# Mutations in a nanobody designed against ParE toxin

The target was the ParE toxin of the parDE type II toxin-antitoxin system from Actinomycetes.

Target sequence: MYDVTTDQQAHAQLDALPAEALGYLAEARAVLEVAPWNGEPINTGYPDAPVRTLLFGAHGEGMVVYLILEDRRQVDLLKILWLS

Starting nanobody, numbered sequentially along the chain: EVQLVESGGGLVQPGGSLRLSCAASGRTDNISFMAWYRQAPGKGRELVAGIFGTDLLKYADSVKGRFTISRDNAKNTLYLQMNSLRPEDTAVYYCVAGSYEFRGGDERNIEADVYWGQGTLVTVSS

Predicted complex (target, then binder):
């Protein structure tokens, strides 16, 4: 399993999420602990990129951008967007 | 910067069809996703369909089998073909694009931007 951490740049975005979004983010976090490479690469021209994105929310309202540190079995959340 | 211009909305009878278009212009080389969201009166915005990365398609359960998202890369245009329209599909439909750029050569240092079009109204009514 991967250890999921939050990078400093995402702290304000995390703090701004409504309670509903936090629940869905917890579900996304569980997915990242198991299969972080299943997210979409940040750029289509860089399909093996360790920076990836994952949707969350009942209607896809949220997106998390994260970095996979495979050597440390770690996922670092970089950006958290809630589009509502 | 990316500019998005939607078109194709209008009034249509239940069971009818519409095709929405979203023309993207500006700095389109770093777009990582494009999607259609909709907002019905008095409700929040919801994802209708999206293209993420090269070929990952996502559809809301309520539109699967009826709506088809596609993209013409030569024209930088996103389409939504809407068939078998229902009154509950009535909403303002927005085109959305996201871009991400690395700053200063550090993969952790990401600038993210999300762009919204003006919206196009779709009304499904007798």
């Amino acid at each position: 399993m991967y250890d999921v951490t939050t990078d400093q740049q995402a702290h304000a975005q995390l703090d701004a999420l409504p309670a509903e979004a936090l629940g869905y983010l917890a579900e996304a976090r569980a997915v990242l602990e198991v299969a972080p490479w299943n997210g979409e690469p940040i750029n289509t021209g860089y399909p093996d990129a360790p920076v990836r994105t994952l949707l969350f929310g009942a209607h896809g309202e949220g997106m998390v951008v994260y970095l996979i540190l495979e050597d440390r079995r770690q996922v670092d959340l970089l950006k958290i967007l809630w589009l509502s | 910067e990316v500019q998005l211009v939607e078109s194709g909305g209008g009034l249509v009878q239940p069971g009818g069809s519409l095709r929405l278009s979203c023309a993207a212009s500006g700095r389109t080389d770093n777009i990582s996703f494009m999607a259609w969201y909709r907002q019905a009166p008095g409700k929040g915005r919801e994802l209708v369909a999206g293209i993420f990365g090269t070929d990952l398609l996502k559809y809301a359960d309520s539109v699967k089998g009826r709506f088809t998202i596609s993209r013409d890369n030569a024209k930088n245009t996103l389409y939504l073909q809407m068939n078998s329209l229902r009154p509950e599909d009535t909403a303002v439909y927005y085109c959305v694009a996201g871009s991400y750029e690395f700053r200063g050569g550090d993969e952790r240092n990401i600038e993210a931007d999300v762009y919204w079009g003006q919206g196009t109204l779709v009304t499904v009514s007798s």

All structures, and all judgements of tighter, weaker or unchanged binding, were computed rather than measured.

## Candidate 1: N30S, G53I and R108I

Together, N30S, G53I and R108I were predicted to weaken binding. Nanobody Asn30 (CDR1) and Gly53 (CDR2) had only grazed a target loop, whereas Arg108 (CDR3) had formed salt bridges with target Asp7 and Asp76. Losing that charge was a plausible cause, but the variant could not be placed reliably and the three effects could not be separated. The starting design remained the parent sequence.

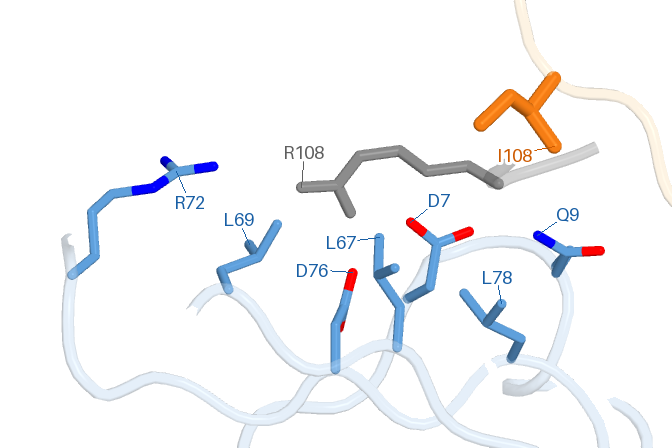
R108I overlaid on the earlier pose, with the old side chain gray, the new one orange, and target residues including Asp7, Leu67 and Asp76 blue. Throughout, dashed lines are the polar contacts of just the one model drawn; a bond that most other predictions lack is treated as absent in the text.

## Candidate 2: L56F

L56F was predicted to bind more weakly and was dropped. The CDR2 leucine had rested against target Glu40. A rigid aromatic ring may fit poorly beside that acidic loop residue, though no dependable model showed where it went.

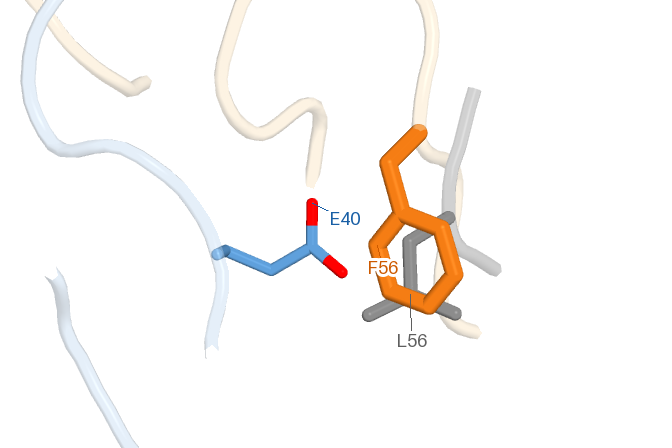
L56F beside target Glu40.

## Candidate 3: F52L, R108H and I110P

Combining F52L, R108H and I110P gave weaker predicted binding, and none was kept. Nanobody Phe52 had touched target Glu40, Leu55 and Met63, while nanobody Ile110 had made a backbone hydrogen bond to target Lys79. Proline can disrupt such backbone pairing, and a mostly neutral histidine would replace Arg108's salt bridges poorly. With the binding mode unresolved, any of the three could have been responsible.

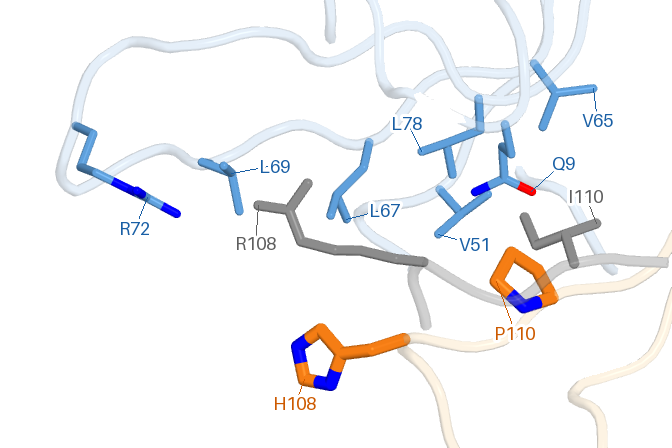
R108H and I110P overlaid on the earlier pose, near target Gln9, Leu67 and Leu78.

## Candidate 4: G53I

On its own, G53I was predicted to bind more tightly and entered the parent sequence. Glycine had scarcely reached the target, but isoleucine lay against target Thr44, and neighbouring nanobody Thr54 gained a hydrogen bond to target Glu40. The branched side chain may have settled CDR2 onto this loop. Candidate 1's loss therefore probably involved its other mutations.

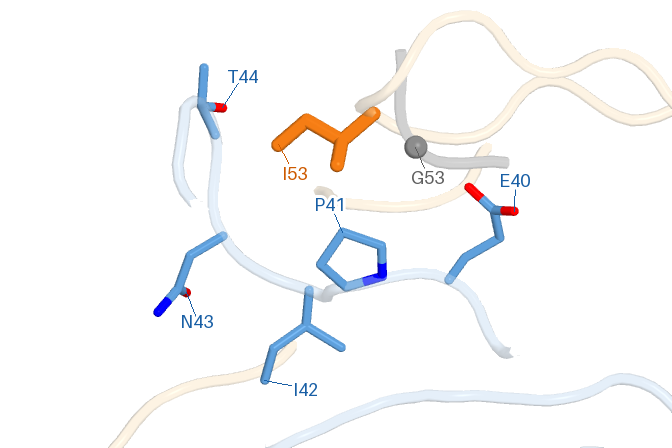
G53I beside the target loop from Glu40 to Thr44.

## Candidate 5: A112G

Predicted binding fell sharply with A112G, so alanine stayed. This CDR3 residue had contacted target Lys79, on a strand. Glycine removes the methyl group and loosens the backbone, either of which could explain why no convincing complex emerged.

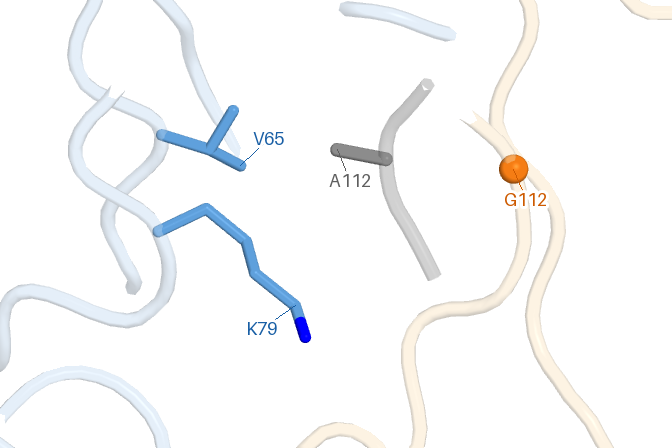
A112G overlaid on the earlier pose, near target Val65 and Lys79.

## Candidate 6: I53Q

I53Q was predicted to bind much more weakly and was discarded. It removed the isoleucine that had leaned on target Thr44, and the nanobody's placement became uncertain. Isoleucine had now beaten both glycine and flexible, polar glutamine, suggesting a preference for compact hydrophobic bulk.

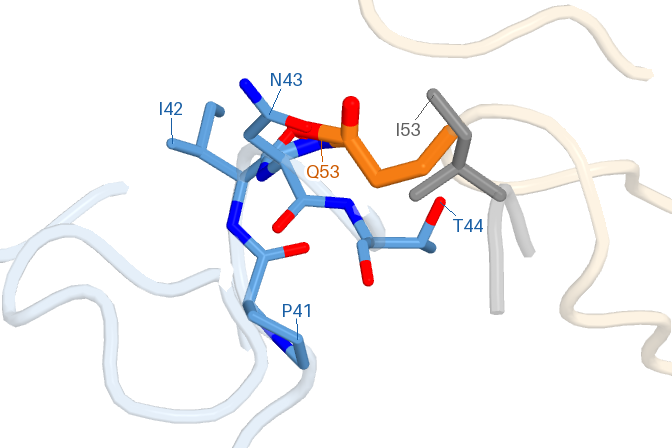
I53Q near target Pro41, Ile42, Asn43 and Thr44.

## Candidate 7: S32F

S32F produced much tighter predicted binding and was carried forward. The CDR1 serine had touched only target Ile42, while phenylalanine also reached target Thr53 and Met63. The ring probably filled a largely nonpolar space between the target's loop and strands that serine was too small to span.

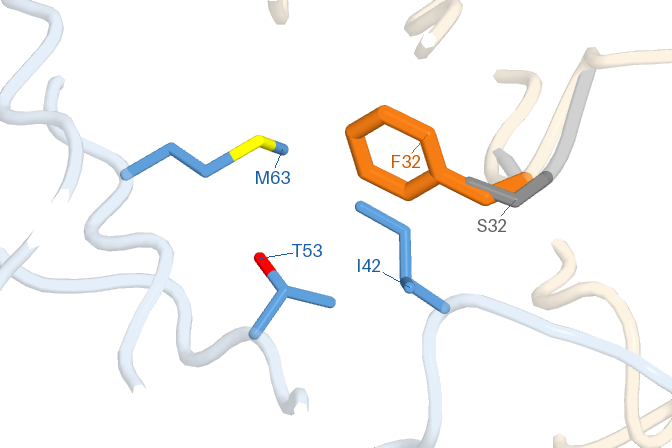
S32F among target Ile42, Thr53 and Met63.

## Candidate 8: E107R

E107R left predicted binding about the same and was not adopted. The CDR3 glutamate had touched target Leu67. Arginine instead lay against target Pro47 and Pro50 and hydrogen-bonded to the Pro47 backbone. Tolerance of this reversal suggested that charge mattered little here.

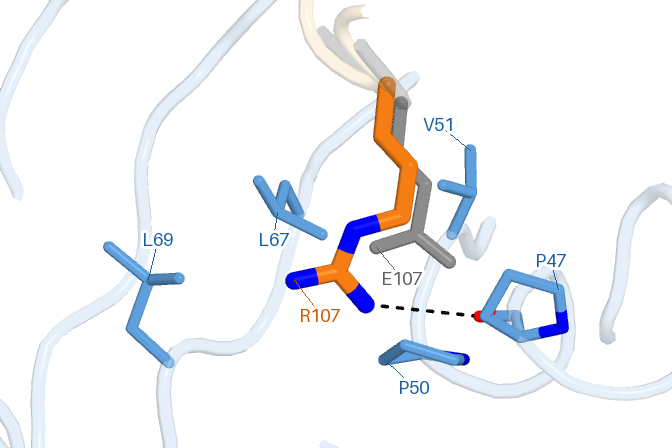
E107R near target Pro47, Pro50 and Leu67.

## Candidate 9: F52L

With F52L, the nanobody was predicted to bind far more weakly, so phenylalanine stayed. Its ring had spanned target Glu40, Thr53 and Leu55, but leucine kept only Glu40. Nanobody Phe33 also lost target Leu55, suggesting that in this parent sequence the ring helped hold both CDR1 and CDR2 against the strand.

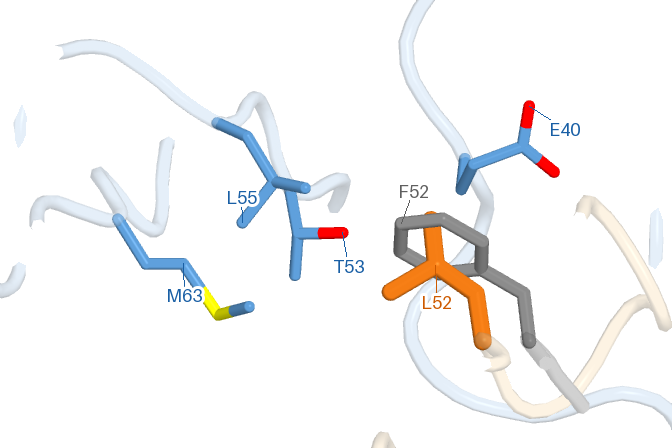
F52L near target Glu40, Thr53, Leu55 and Met63.

## Candidate 10: A112V

A112V tightened predicted binding and joined the parent sequence. Alanine had by now only brushed target Val65, Lys79 and Leu81, whereas valine sat firmly against Lys79. Nanobody Glu46 gained a hydrogen bond to target His59, although nanobody Glu111 lost its salt bridge to target Lys79. The progression from glycine through alanine to valine suggested a benefit from nonpolar bulk or a stiffer backbone.

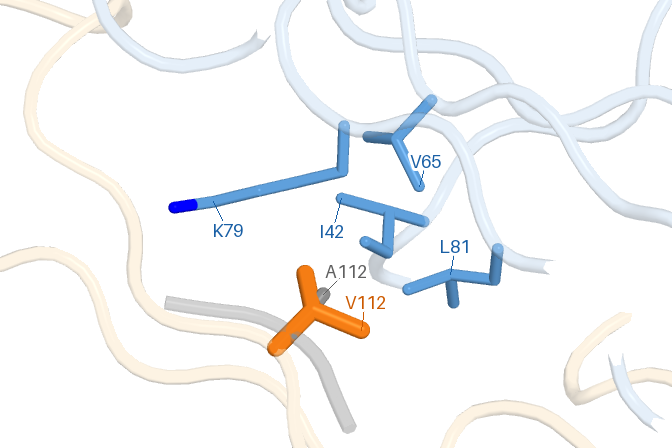
A112V near target Val65, Lys79 and Leu81.

## Candidate 11: F33V

Weaker binding was predicted for F33V, which was set aside. The CDR1 phenylalanine had covered target Leu55 and Met63, while valine hardly reached Met63. It was probably too short for this hydrophobic patch, and several framework contacts disappeared as well.

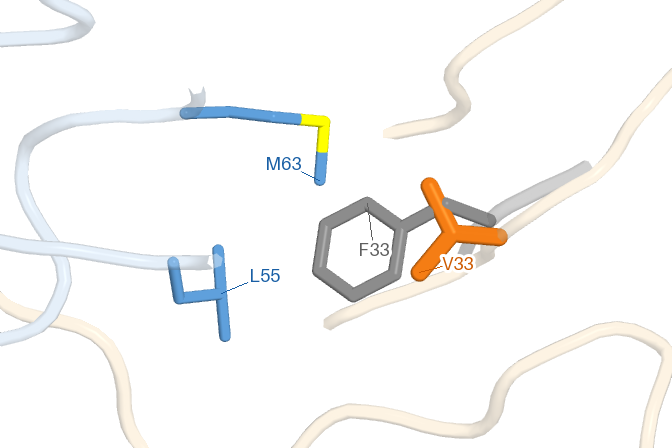
F33V beside target Leu55 and Met63.

## Candidate 12: R108V

R108V was predicted to bind more weakly, and arginine was retained. Valine preserved the backbone hydrogen bond to target Gln9 and the contact with target Leu67, but lost the salt bridges to target Asp7 and Asp76 and the contact with target Leu78. That acidic pair appeared to favor a long, positive side chain.

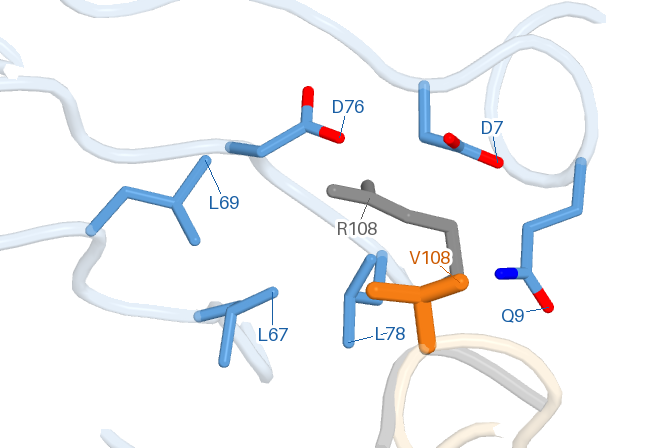
R108V near target Asp7, Gln9, Leu67 and Asp76.

## Candidate 13: F52K

F52K caused a large drop in predicted binding and was rejected. Lysine still touched target Glu40 and added a hydrogen bond to target Thr53, but both it and nanobody Phe33 lacked the earlier contact with target Leu55. A charged group was apparently a poor substitute for a ring on this nonpolar surface.

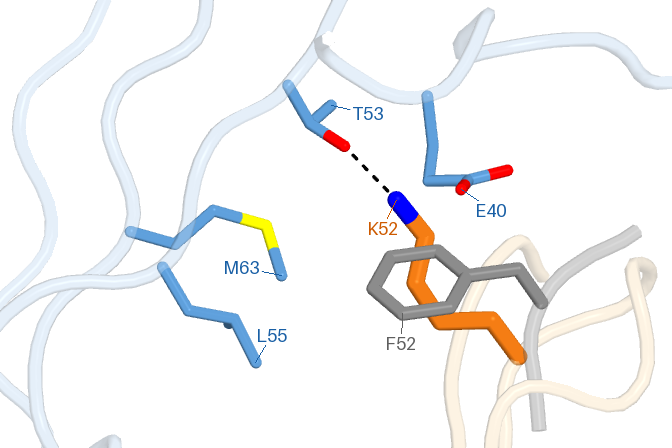
F52K near target Glu40, Thr53 and Leu55.

## Candidate 14: E107M

E107M was predicted to bind about as tightly as the parent sequence, which stayed unchanged. Glutamate had touched target Pro50, and methionine added target Val51 and Leu67. The contacts did not explain why this extra hydrophobic packing brought no benefit.

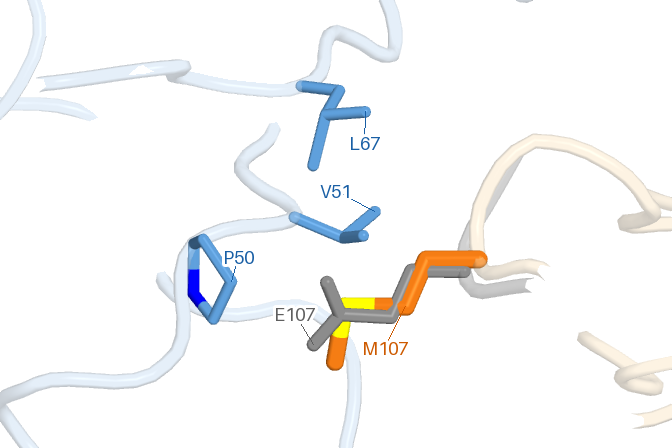
E107M beside target Pro50, Val51 and Leu67.

## Candidate 15: M34K, L56R and G98L

The candidate carrying M34K, L56R and G98L was predicted to bind more tightly, and all three were kept. Nanobody Arg56 preserved leucine's contact with target Glu40 and added a salt bridge to it. In CDR3, Leu98 reached target Met63, where glycine had made no lasting contact. Nanobody position 34 had no persistent partner on the target before or after. Charge pairing and hydrophobic packing were both plausible contributors, but no mutation was tested alone.

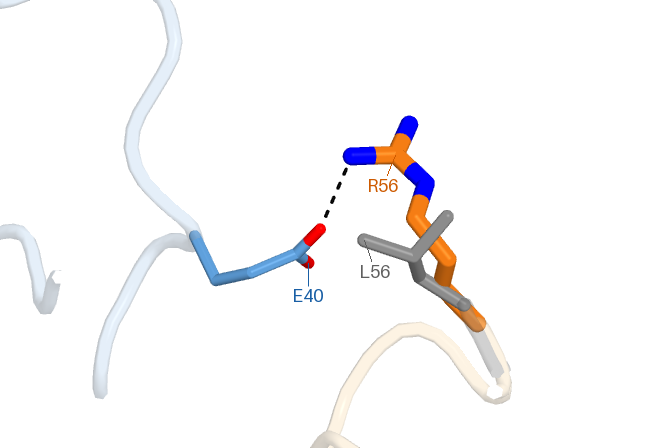
L56R beside target Glu40.

## Candidate 16: F32H

F32H made little difference to predicted binding, and phenylalanine remained. Histidine kept the contacts with target Ile42 and Thr53 and lost target Met63, but hydrogen-bonded to Thr53 and to the target backbone at Pro41 and Ile42. These polar bonds may have offset the lost hydrophobic contact.

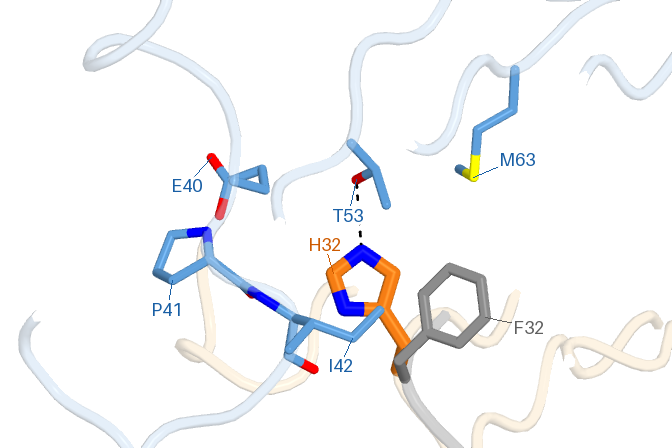
F32H among target Pro41, Ile42, Thr53 and Met63.

## Candidate 17: Y100W

Predicted binding held steady with Y100W, which was not carried forward. Both aromatic side chains at this CDR3 position lay against target Ile42 and Asn43. Tryptophan added a hydrogen bond to the Ile42 backbone, perhaps balanced by the loss of other CDR3 contacts with target Pro50 and Val51.

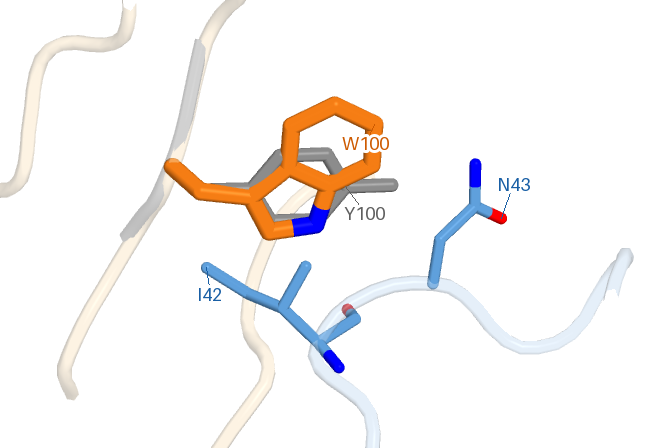
Y100W beside target Ile42 and Asn43.

## Candidate 18: R56S

R56S was predicted to bind about equally well, so arginine stayed. Serine replaced the salt bridge and packing at target Glu40 with a hydrogen bond. The positive charge thus seemed dispensable, which cautioned against crediting candidate 15's gain to the salt bridge.

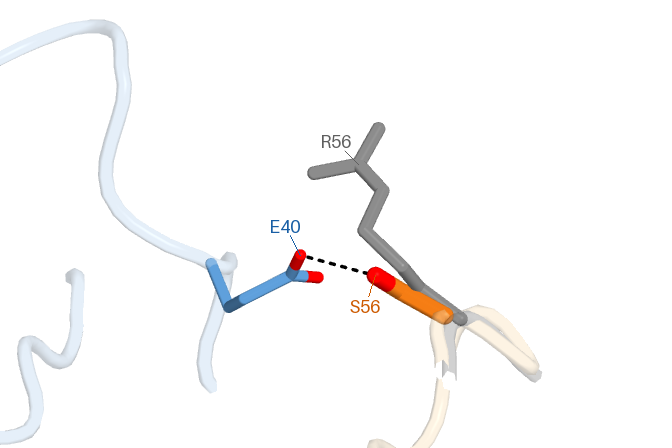
R56S beside target Glu40.

## Candidate 19: F52L

In this parent sequence, F52L left predicted binding essentially unchanged and was not adopted. Leucine again kept target Glu40 and lost target Leu55, but nanobody Ile53 and Thr54 gained contacts with target Pro41 and Glu40, respectively. The mutations accepted since candidate 9 may have made the ring less necessary, though which of them mattered was unclear.

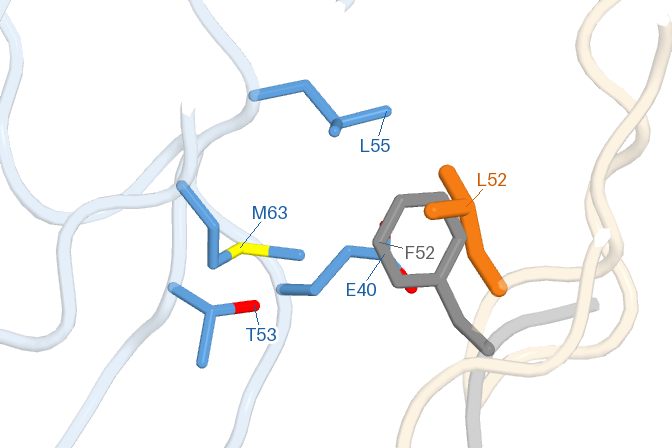
F52L among target Glu40, Thr53, Leu55 and Met63.

## The final design

Candidate 15 was the best overall. It carried S32F, M34K, G53I, L56R, G98L and A112V, had a confidently modelled interface, and was predicted to bind much more tightly than the starting nanobody.

Final sequence: EVQLVESGGGLVQPGGSLRLSCAASGRTDNIFFKAWYRQAPGKGRELVAGIFITDRLKYADSVKGRFTISRDNAKNTLYLQMNSLRPEDTAVYYCVALSYEFRGGDERNIEVDVYWGQGTLVTVSS

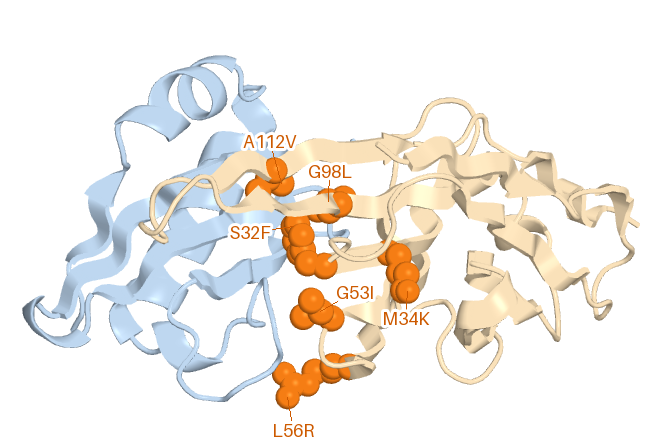
The final complex, with the target pale blue, the nanobody pale orange and side chains that differ from the start as orange spheres.

## What this target wants from a binder

The predictions favored covering target Ile42, Thr53, Leu55 and Met63 with rings: phenylalanine or histidine at nanobody position 32, and phenylalanine at 33 and 52, with Leu98 alongside. They also favored branched hydrophobic residues, with nanobody Ile53 against the target's Glu40 to Thr44 loop and nanobody Val112 against target Lys79.

Charge appeared most useful at nanobody Arg108, opposite target Asp7 and Asp76. Nanobody position 56 accepted arginine or serine as a partner for target Glu40, position 100 accepted tyrosine or tryptophan, and position 107 tolerated either charge or methionine. Framework residues Tyr37, Glu46 and Leu47 held target His59 and Gly60, but were never varied.

The predictions argued against glycine at nanobody position 112, glutamine at 53, lysine at 52, valine at 33, phenylalanine at 56 and removal of Arg108. Leucine at 52 was very costly in one parent sequence and neutral in another, so phenylalanine was the safer choice.